# Nanobody substitutions against an HPt domain-containing protein

The target was an HPt domain-containing protein from Bacteroidota.

Target sequence: MEQPNLNYIKELSGGDAGFEKKLIGVVQTELPQEIAEYEGNMNDSAFAKAAENVHKIKHKLGIVGLEKGYELAIAYEDELKEGKSTLKEEFDSILTAVIHFIKDL

Starting nanobody (numbered sequentially, not by an antibody scheme): QVQLVESGGGLVQPGGSLRLSCAASGSISDFFLVGWYRQAPGEQRESVASMTSSGLTNYADSVKGRFTISRDNAKNTVALQMNSLKPEDTAVYYCHAFRFVRGKAYHYWGQGTQVTVSS

Here is the predicted structure of the unmutated complex.
């Protein structure tokens, strides 16, 4: 099972500790807000809007090293555009793991 | 599969300005990070400016306040406005972009454009 990590963030920052902190901060700030919007849209059954939220969220999953989570998010985004939500529980489980990870940073 | 093409390089006097442009063959909204690197003769390639998909920017200390990175998603371009140019800014400038495709990370580089700051 893959685990969240900072490998891509460290690679992109290229040894610049200030830039590394900025990238981590972007994830810590933006991901909870994107998740809250996603949850609100799902509560309203606004699946097209929720798909837009998942689109943004999947990039954060990728940058914290969840490559399989990114693939799941692609499939989930696609099904939401068609009014289906069969992958919701698995996706939400990934979000819980990532939120836990970014709190410990 | 994505091509990045730089333009706007050239010869300019100290204190002058140049605007570099990078055109992408696909949508730049898919990239987590876009940016500019440079390599001067005898030196290693270094990051100059970068921008995340959310608009967060980072600049090398040597260019901060003089260079500005921007992006135009409608035109699929990334630009670098370079003001108050100095001879030490002389280098080949490379466009860079980073994204995920099917869960794999990919880096893309242009071929480079020469910037020469000289009398």
């Amino acid at each position: 099972m893959e685990q969240p990590n900072l490998n891509y963030i460290k690679e992109l920052s290229g040894g610049d500790a200030g830039f590394e902190k900025k990238l981590i901060g972007v994830v810590q700030t933006e991901l909870p807000q994107e998740i809250a919007e996603y949850e609100g849209n799902m509560n309203d059954s606004a699946f097209a809007k929720a798909a837009e939220n998942v689109h943004k969220i999947k990039h954060k999953l990728g940058i914290v090293g969840l490559e399989k989570g990114y693939e799941l998010a692609i499939a989930y985004e696609d099904e939401l555009k068609e009014g289906k939500s069969t992958l919701k529980e698995e996706f939400d489980s990934i979000l819980t793991a990532v939120i836990h990870f970014i709190k410990d940073l | 599969q994505v091509q990045l093409v730089e333009s706007g390089g050239g010869l300019v006097q100290p204190g002058g300005s140049l605007r570099l442009s990078c055109a992408a063959s696909g949508s730049i909204s898919d990239f987590f990070l876009v940016g500019w690197y440079r390599q001067a003769p005898g030196e290693q390639r270094e990051s100059v400016a970068s921008m995340t998909s959310s608009g967060l920017t980072n600049y090398a200390d040597s260019v901060k306040g003089r260079f500005t990175i921007s992006r135009d998603n409608a035109k699929n371009t990334v630009a670098l406005q370079m003001n108050s140019l100095k001879p030490e800014d002389t280098a080949v400038y490379y466009c860079h972009a980073f994204r995920f495709v099917r869960g794999k990370a990919y880096h893309y580089w242009g071929q480079g454009t020469q910037v020469t700051v000289s009398s």

Nothing was measured in the lab: the structures were predicted, and each effect was judged by computation alone.

## 1. p.Arg102Asp

The CDR3 substitution p.Arg102Asp was predicted to be beneficial and entered the running best. Arginine had grazed target Glu71, and aspartate likewise only brushed Tyr70, Glu71 and Ile74. Binder Thr57 gained a backbone hydrogen bond to target Lys22, while binder Gly103 lost one to Glu71. These contacts did not explain the gain, nor did simple charge pairing, since Glu71 is also acidic.

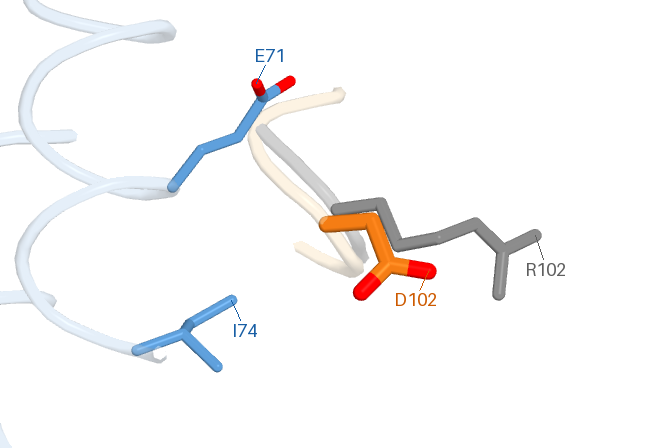
Binder p.Arg102Asp beside target Glu71 and Ile74, with the old side chain gray, the new one orange and target residues blue. The close-ups each come from a single predicted structure, whose polar contacts are dashed; the description keeps to bonds found in a majority of the models.

## 2. p.Ser54Ile + p.Asn58Phe

The CDR2 mutant p.Ser54Ile + p.Asn58Phe underperformed badly in silico. Ser54 had hydrogen-bonded to target Glu30, and Asn58 had bonded to Lys22 while resting on Phe19. The mutant could not be placed reliably on the target. Neither new side chain can form those bonds, a plausible cause, though their effects could not be separated.

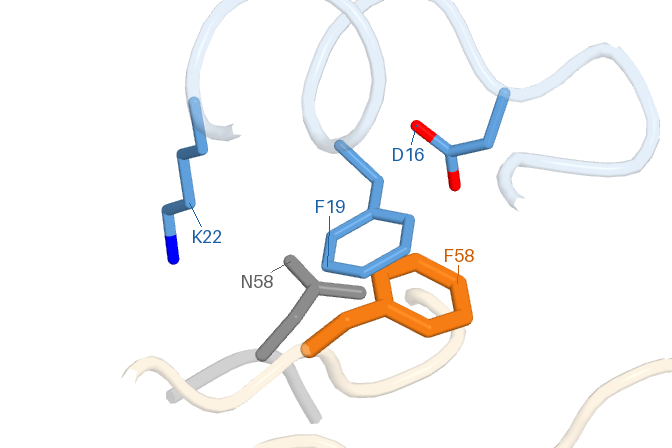
Binder p.Asn58Phe with target Asp16, Phe19 and Lys22.

## 3. p.Leu33Gln + p.Phe98Gly

Together, p.Leu33Gln + p.Phe98Gly were predicted to be strongly deleterious. Leu33 in CDR1 had lain against target Leu12 and Phe19, and Phe98 in CDR3 against Tyr8 and Leu12. No trustworthy complex emerged. Making one side chain polar and removing the other probably stripped the hydrophobic cover from Leu12.

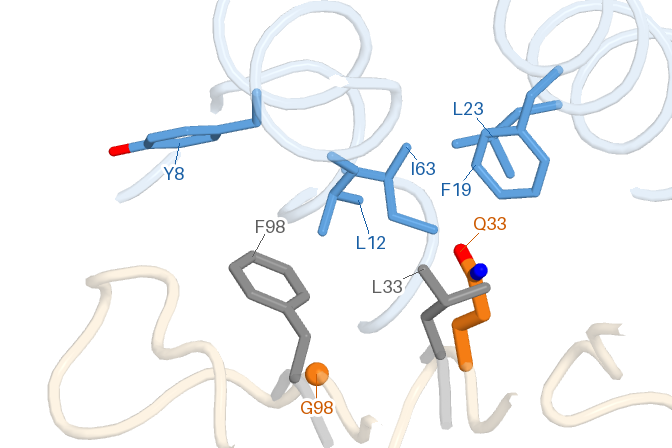
Binder p.Leu33Gln + p.Phe98Gly with target Tyr8, Leu12, Phe19, Leu23 and Ile63.

## 4. p.Leu56Tyr

In CDR2, p.Leu56Tyr was predicted to be very harmful. Leucine had nestled against target Lys22 and Val26, whereas tyrosine kept only Val26. Added packing between binder His107 and target Glu11 did not compensate. A rigid ring may have suited this helical surface less well than a branched aliphatic chain.

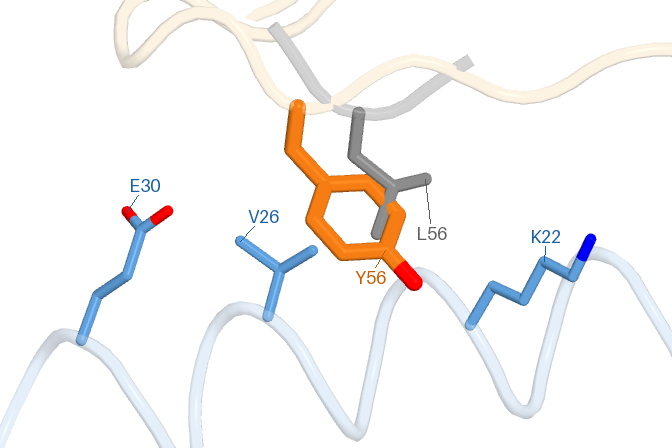
Binder p.Leu56Tyr with target Lys22, Val26 and Glu30.

## 5. p.Asn58Gln

The p.Asn58Gln mutant underperformed by a wide margin in silico. Glutamine still touched target Phe19 but lacked asparagine's hydrogen bond to Lys22. Binder Thr57 also lost its backbone bond to Lys22, and binder Leu33 its contact with Phe19. One extra methylene apparently put the amide out of register and disturbed its neighbors.

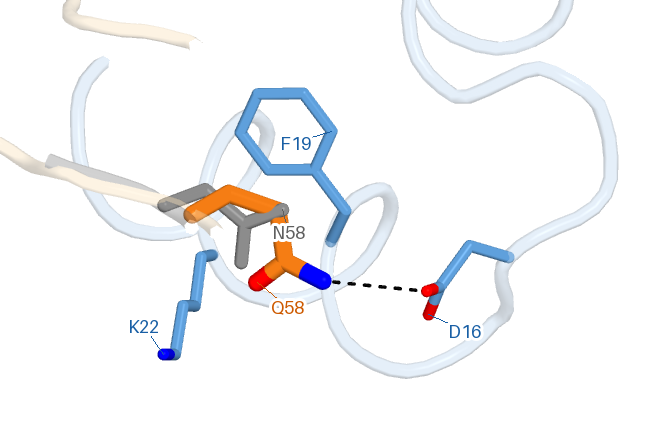
Binder p.Asn58Gln with target Asp16, Phe19 and Lys22.

## 6. p.Ser54His

A deleterious effect was predicted for p.Ser54His. Histidine preserved serine's hydrogen bond to target Glu30 and added packing against it, but binder Phe100 lost its backbone bond to target Tyr70. The larger side chain may have shifted the nanobody slightly; keeping the local bond was not enough.

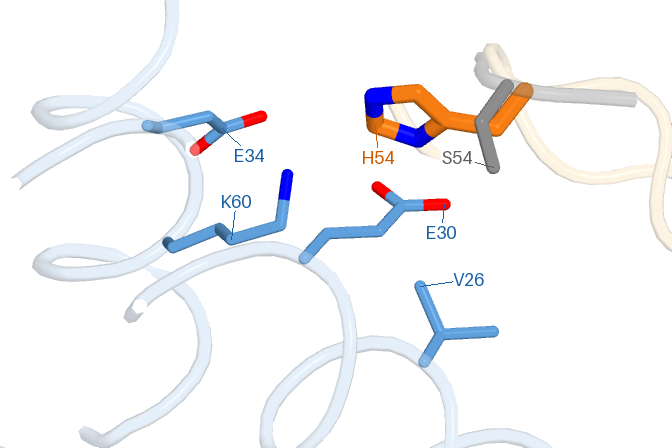
Binder p.Ser54His with target Val26, Glu30, Glu34 and Lys60.

## 7. p.Leu33Phe

The CDR1 substitution p.Leu33Phe was predicted to be severely harmful. Leucine had fitted against target Leu12 and Phe19, but with phenylalanine the binding arrangement became uncertain. Since both residues are hydrophobic, size or shape was the likelier problem.

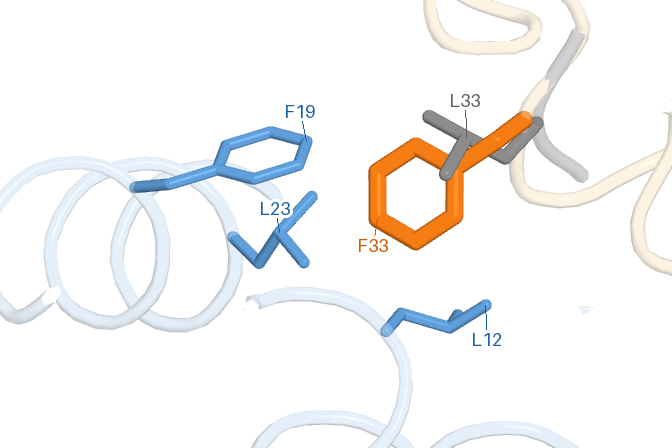
Binder p.Leu33Phe laid onto the earlier design's pose, with target Leu12, Phe19 and Leu23.

## 8. p.Phe32Asp

With p.Phe32Asp, the nanobody greatly underperformed the running best in silico. Phe32 in CDR1 had covered target Leu12, Leu23 and Ile63, and the mutant gave no dependable pose. Aspartate would replace a broad nonpolar ring with a charge that is costly to bury among aliphatic side chains.

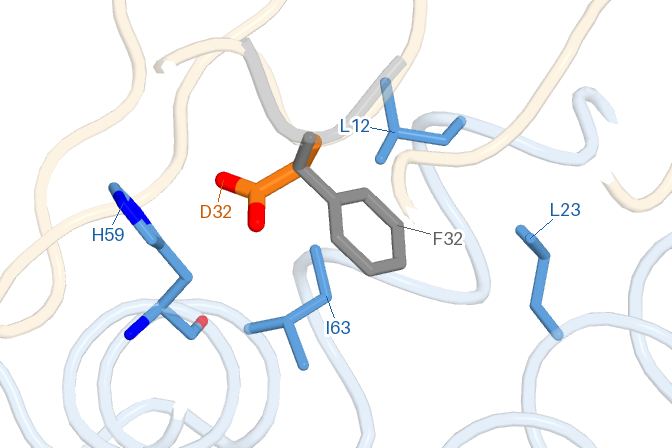
Binder p.Phe32Asp laid onto the earlier design's pose, with target Leu12, Leu23, His59 and Ile63.

## 9. p.Phe98Val

In CDR3, p.Phe98Val was predicted to be highly deleterious. The phenyl ring had spanned target Tyr8 and Leu12, and with valine the complex could not be modelled convincingly. Valine was presumably too short to fill the same space.

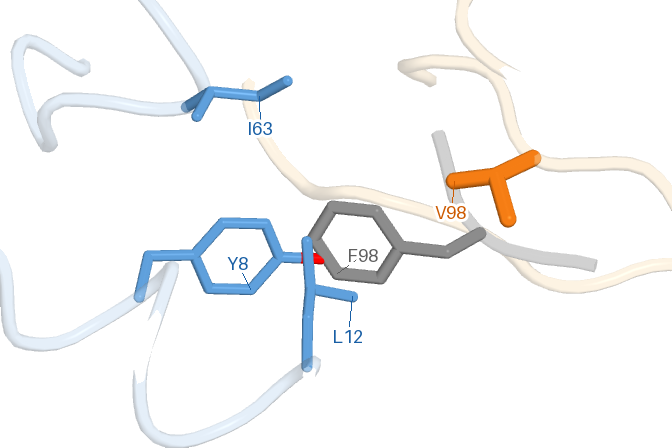
Binder p.Phe98Val with target Tyr8, Leu12 and Ile63.

## 10. p.Ser54Ile + p.Phe100Met

The pair p.Ser54Ile + p.Phe100Met was predicted to be very harmful. Ser54 had bonded to target Glu30, while Phe100 in CDR3 had pressed against Tyr8, Gly62, Ile63 and Tyr70, with a backbone hydrogen bond to Tyr70. The mutant's placement was unresolved. Losing the hydroxyl, the flat ring or both could have been responsible.

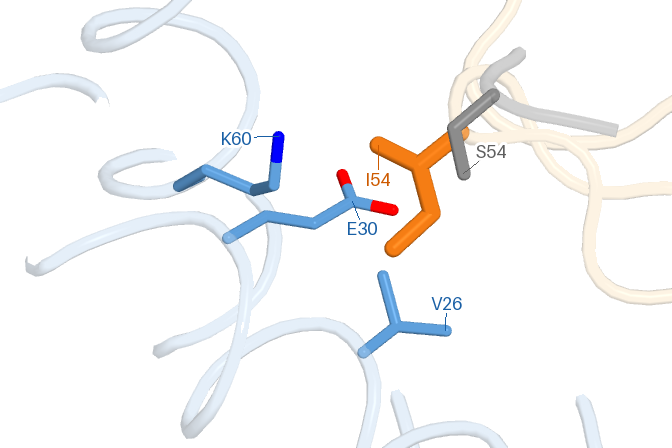
Binder p.Ser54Ile laid onto the earlier design's pose, with target Val26, Glu30 and Lys60.

## 11. p.Asp102Tyr

The p.Asp102Tyr mutant underperformed in silico, so Asp102 stayed. Like aspartate, tyrosine only skimmed target Tyr70, Glu71 and Ile74, leaving the decline unexplained by contacts. Aspartate's advantage over both arginine and tyrosine might have reflected the loop's own conformational preferences.

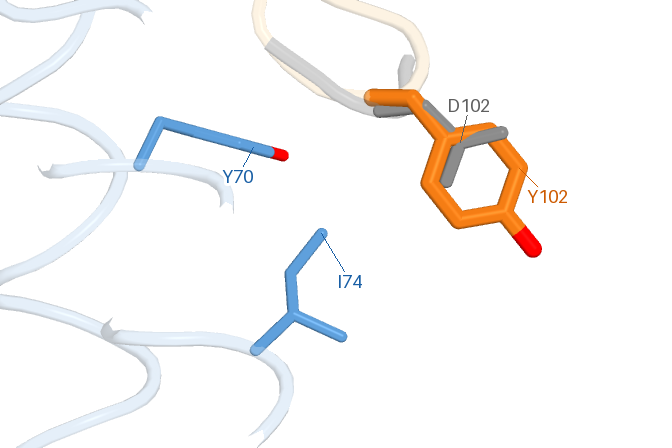
Binder p.Asp102Tyr with target Tyr70 and Ile74.

## 12. p.Thr52Ile + p.Ala105Gly

The combination p.Thr52Ile + p.Ala105Gly was predicted to be helpful, and both substitutions joined the running best. In CDR2, threonine had scarcely reached target Leu23 and Val26, whereas isoleucine packed against both. In CDR3, alanine's packing on target Tyr8 gave way to a hydrogen bond from the glycine backbone. Binder His107 gained packing on target Glu11, and binder Phe100 lost its backbone bond to Tyr70.

Isoleucine plausibly matched the nonpolar patch better, and glycine may have let the loop approach Tyr8, but neither was tested alone.

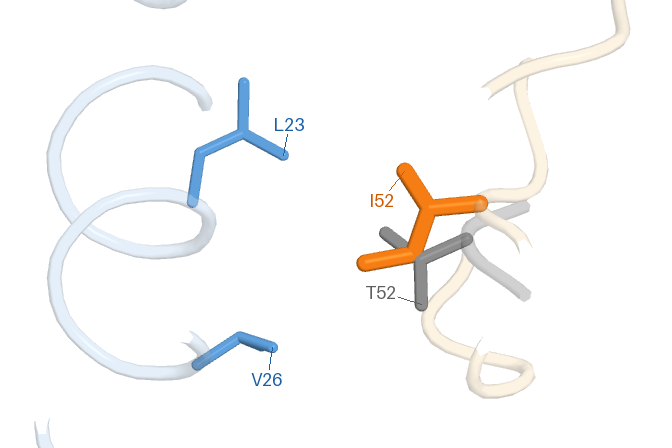
Binder p.Thr52Ile with target Leu23 and Val26.

## 13. p.Phe98Leu

A strongly deleterious effect was predicted for p.Phe98Leu. Leucine retained phenylalanine's contact with target Leu12 but missed Tyr8. In CDR2, binder Ser50 lost contact with target Phe19, and Thr57 and Asn58 lost their hydrogen bonds to Lys22. Taken with the valine mutant, this suggested that the full ring helped seat the whole nanobody.

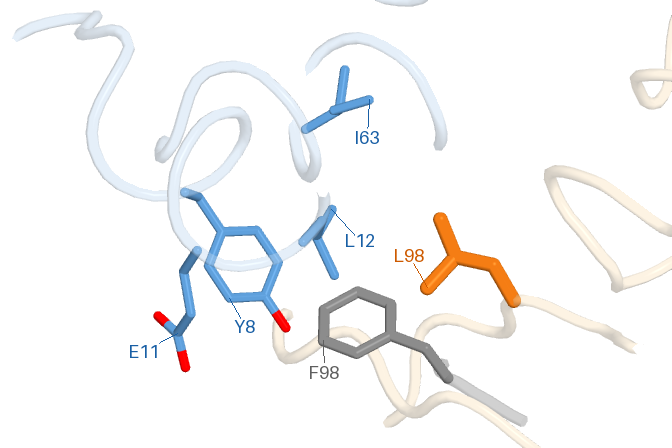
Binder p.Phe98Leu with target Tyr8, Glu11, Leu12 and Ile63.

## 14. p.Asn58Tyr

The substitution p.Asn58Tyr was predicted to be neutral and was not kept. Asparagine had hydrogen-bonded to target Asp16 and Lys22 and touched Phe19. Tyrosine kept the Asp16 bond and lay against Gly18, Phe19 and Lys22.

Elsewhere, binder Tyr37 bonded to the backbone of target Leu12, and binder Ser47 and His107 reached Phe19 and Leu12, respectively. Binder Phe32 lost target Leu23, Leu33 lost Leu12, and Thr57 lost its bond to Lys22. Gains and losses seemingly balanced, and unlike glutamine, tyrosine still made a hydrogen bond.

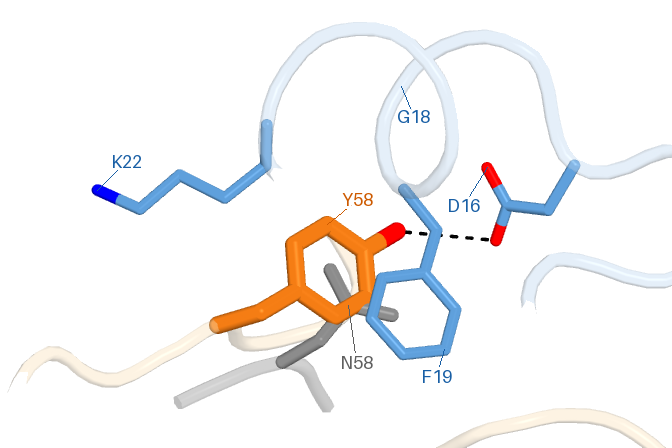
Binder p.Asn58Tyr with target Asp16, Gly18, Phe19 and Lys22.

## 15. p.Leu56Tyr

On the updated running best, p.Leu56Tyr was predicted to be harmful, though less so than before. Tyrosine again kept target Val26 and gave up Lys22. Binder Phe32 also lost target Leu23, and Leu33 lost Leu12 and Phe19, suggesting that the ring's poor fit was felt in CDR1.

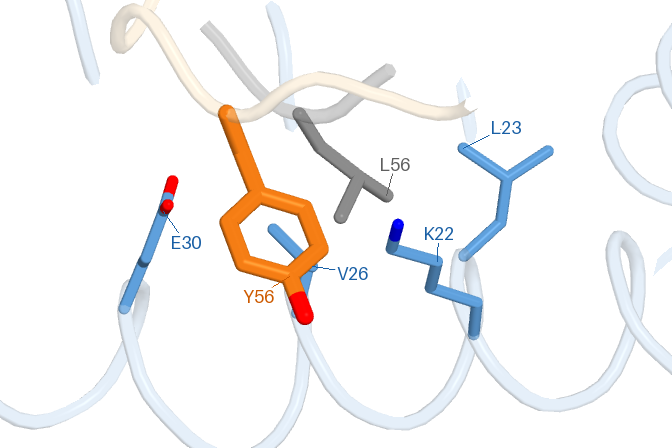
Binder p.Leu56Tyr with target Lys22, Leu23, Val26 and Glu30.

## 16. p.Ser53Ile

The CDR2 mutant p.Ser53Ile outperformed the running best in silico and replaced it. Serine had made no persistent target contact, whereas isoleucine packed against target His59. The added nonpolar surface probably extended the interface, outweighing the lost contact between binder Phe32 and target Leu23.

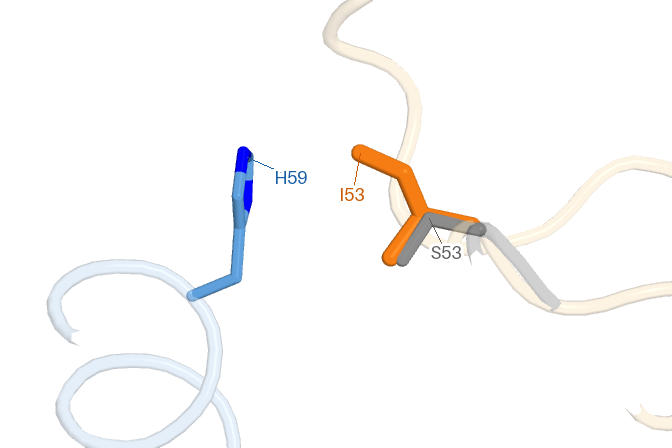
Binder p.Ser53Ile with target His59.

## The best design

The best design carried p.Thr52Ile + p.Ser53Ile + p.Arg102Asp + p.Ala105Gly. It far outperformed the starting nanobody in silico, and its interface was predicted with confidence.

Final sequence: QVQLVESGGGLVQPGGSLRLSCAASGSISDFFLVGWYRQAPGEQRESVASMIISGLTNYADSVKGRFTISRDNAKNTVALQMNSLKPEDTAVYYCHAFRFVDGKGYHYWGQGTQVTVSS

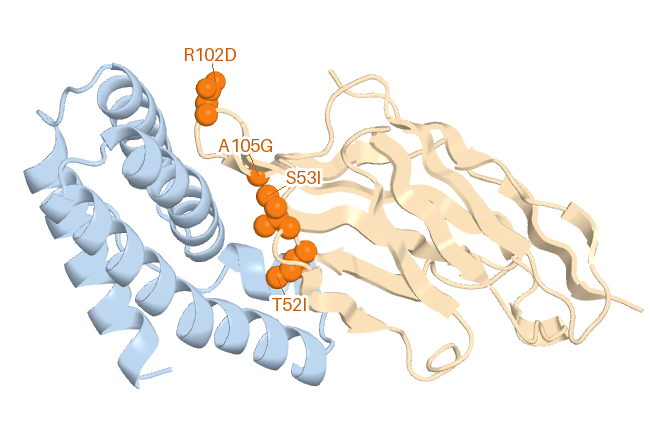
The whole final complex, with the target pale blue, the binder pale orange and side chains that differ from the start as orange spheres.

## What this target wants from a binder

The predictions favored closely fitted hydrophobic side chains over the target's helices: binder Phe32 on Leu12 and Ile63, Leu33 on Leu12 and Phe19, and Phe98 across Tyr8 and Leu12. Binder Phe100 covered Tyr8, Gly62, Ile63 and Tyr70, though it was never changed alone. In CDR2, they favored branched aliphatic residues: Ile53 on target His59, Leu56 on Lys22 and Val26, and Ile52, adopted together with Gly105, on Leu23 and Val26.

The favored polar contacts joined binder Ser54 to target Glu30, Asn58 to Asp16 and Lys22, and His107 to Glu11, with backbone bonds from Thr57 to Lys22 and Gly105 to Tyr8. Tyrosine was tolerated at binder position 58, and aspartate was preferred at 102 despite little contact.

In the binder, the predictions argued against aspartate at 32, aromatic rings at 33, 56 or 102, smaller aliphatic residues at 98, histidine at 54 and glutamine at 58. They favored adding nonpolar surface where a small residue fell short of the target, while preserving side chains that already fitted.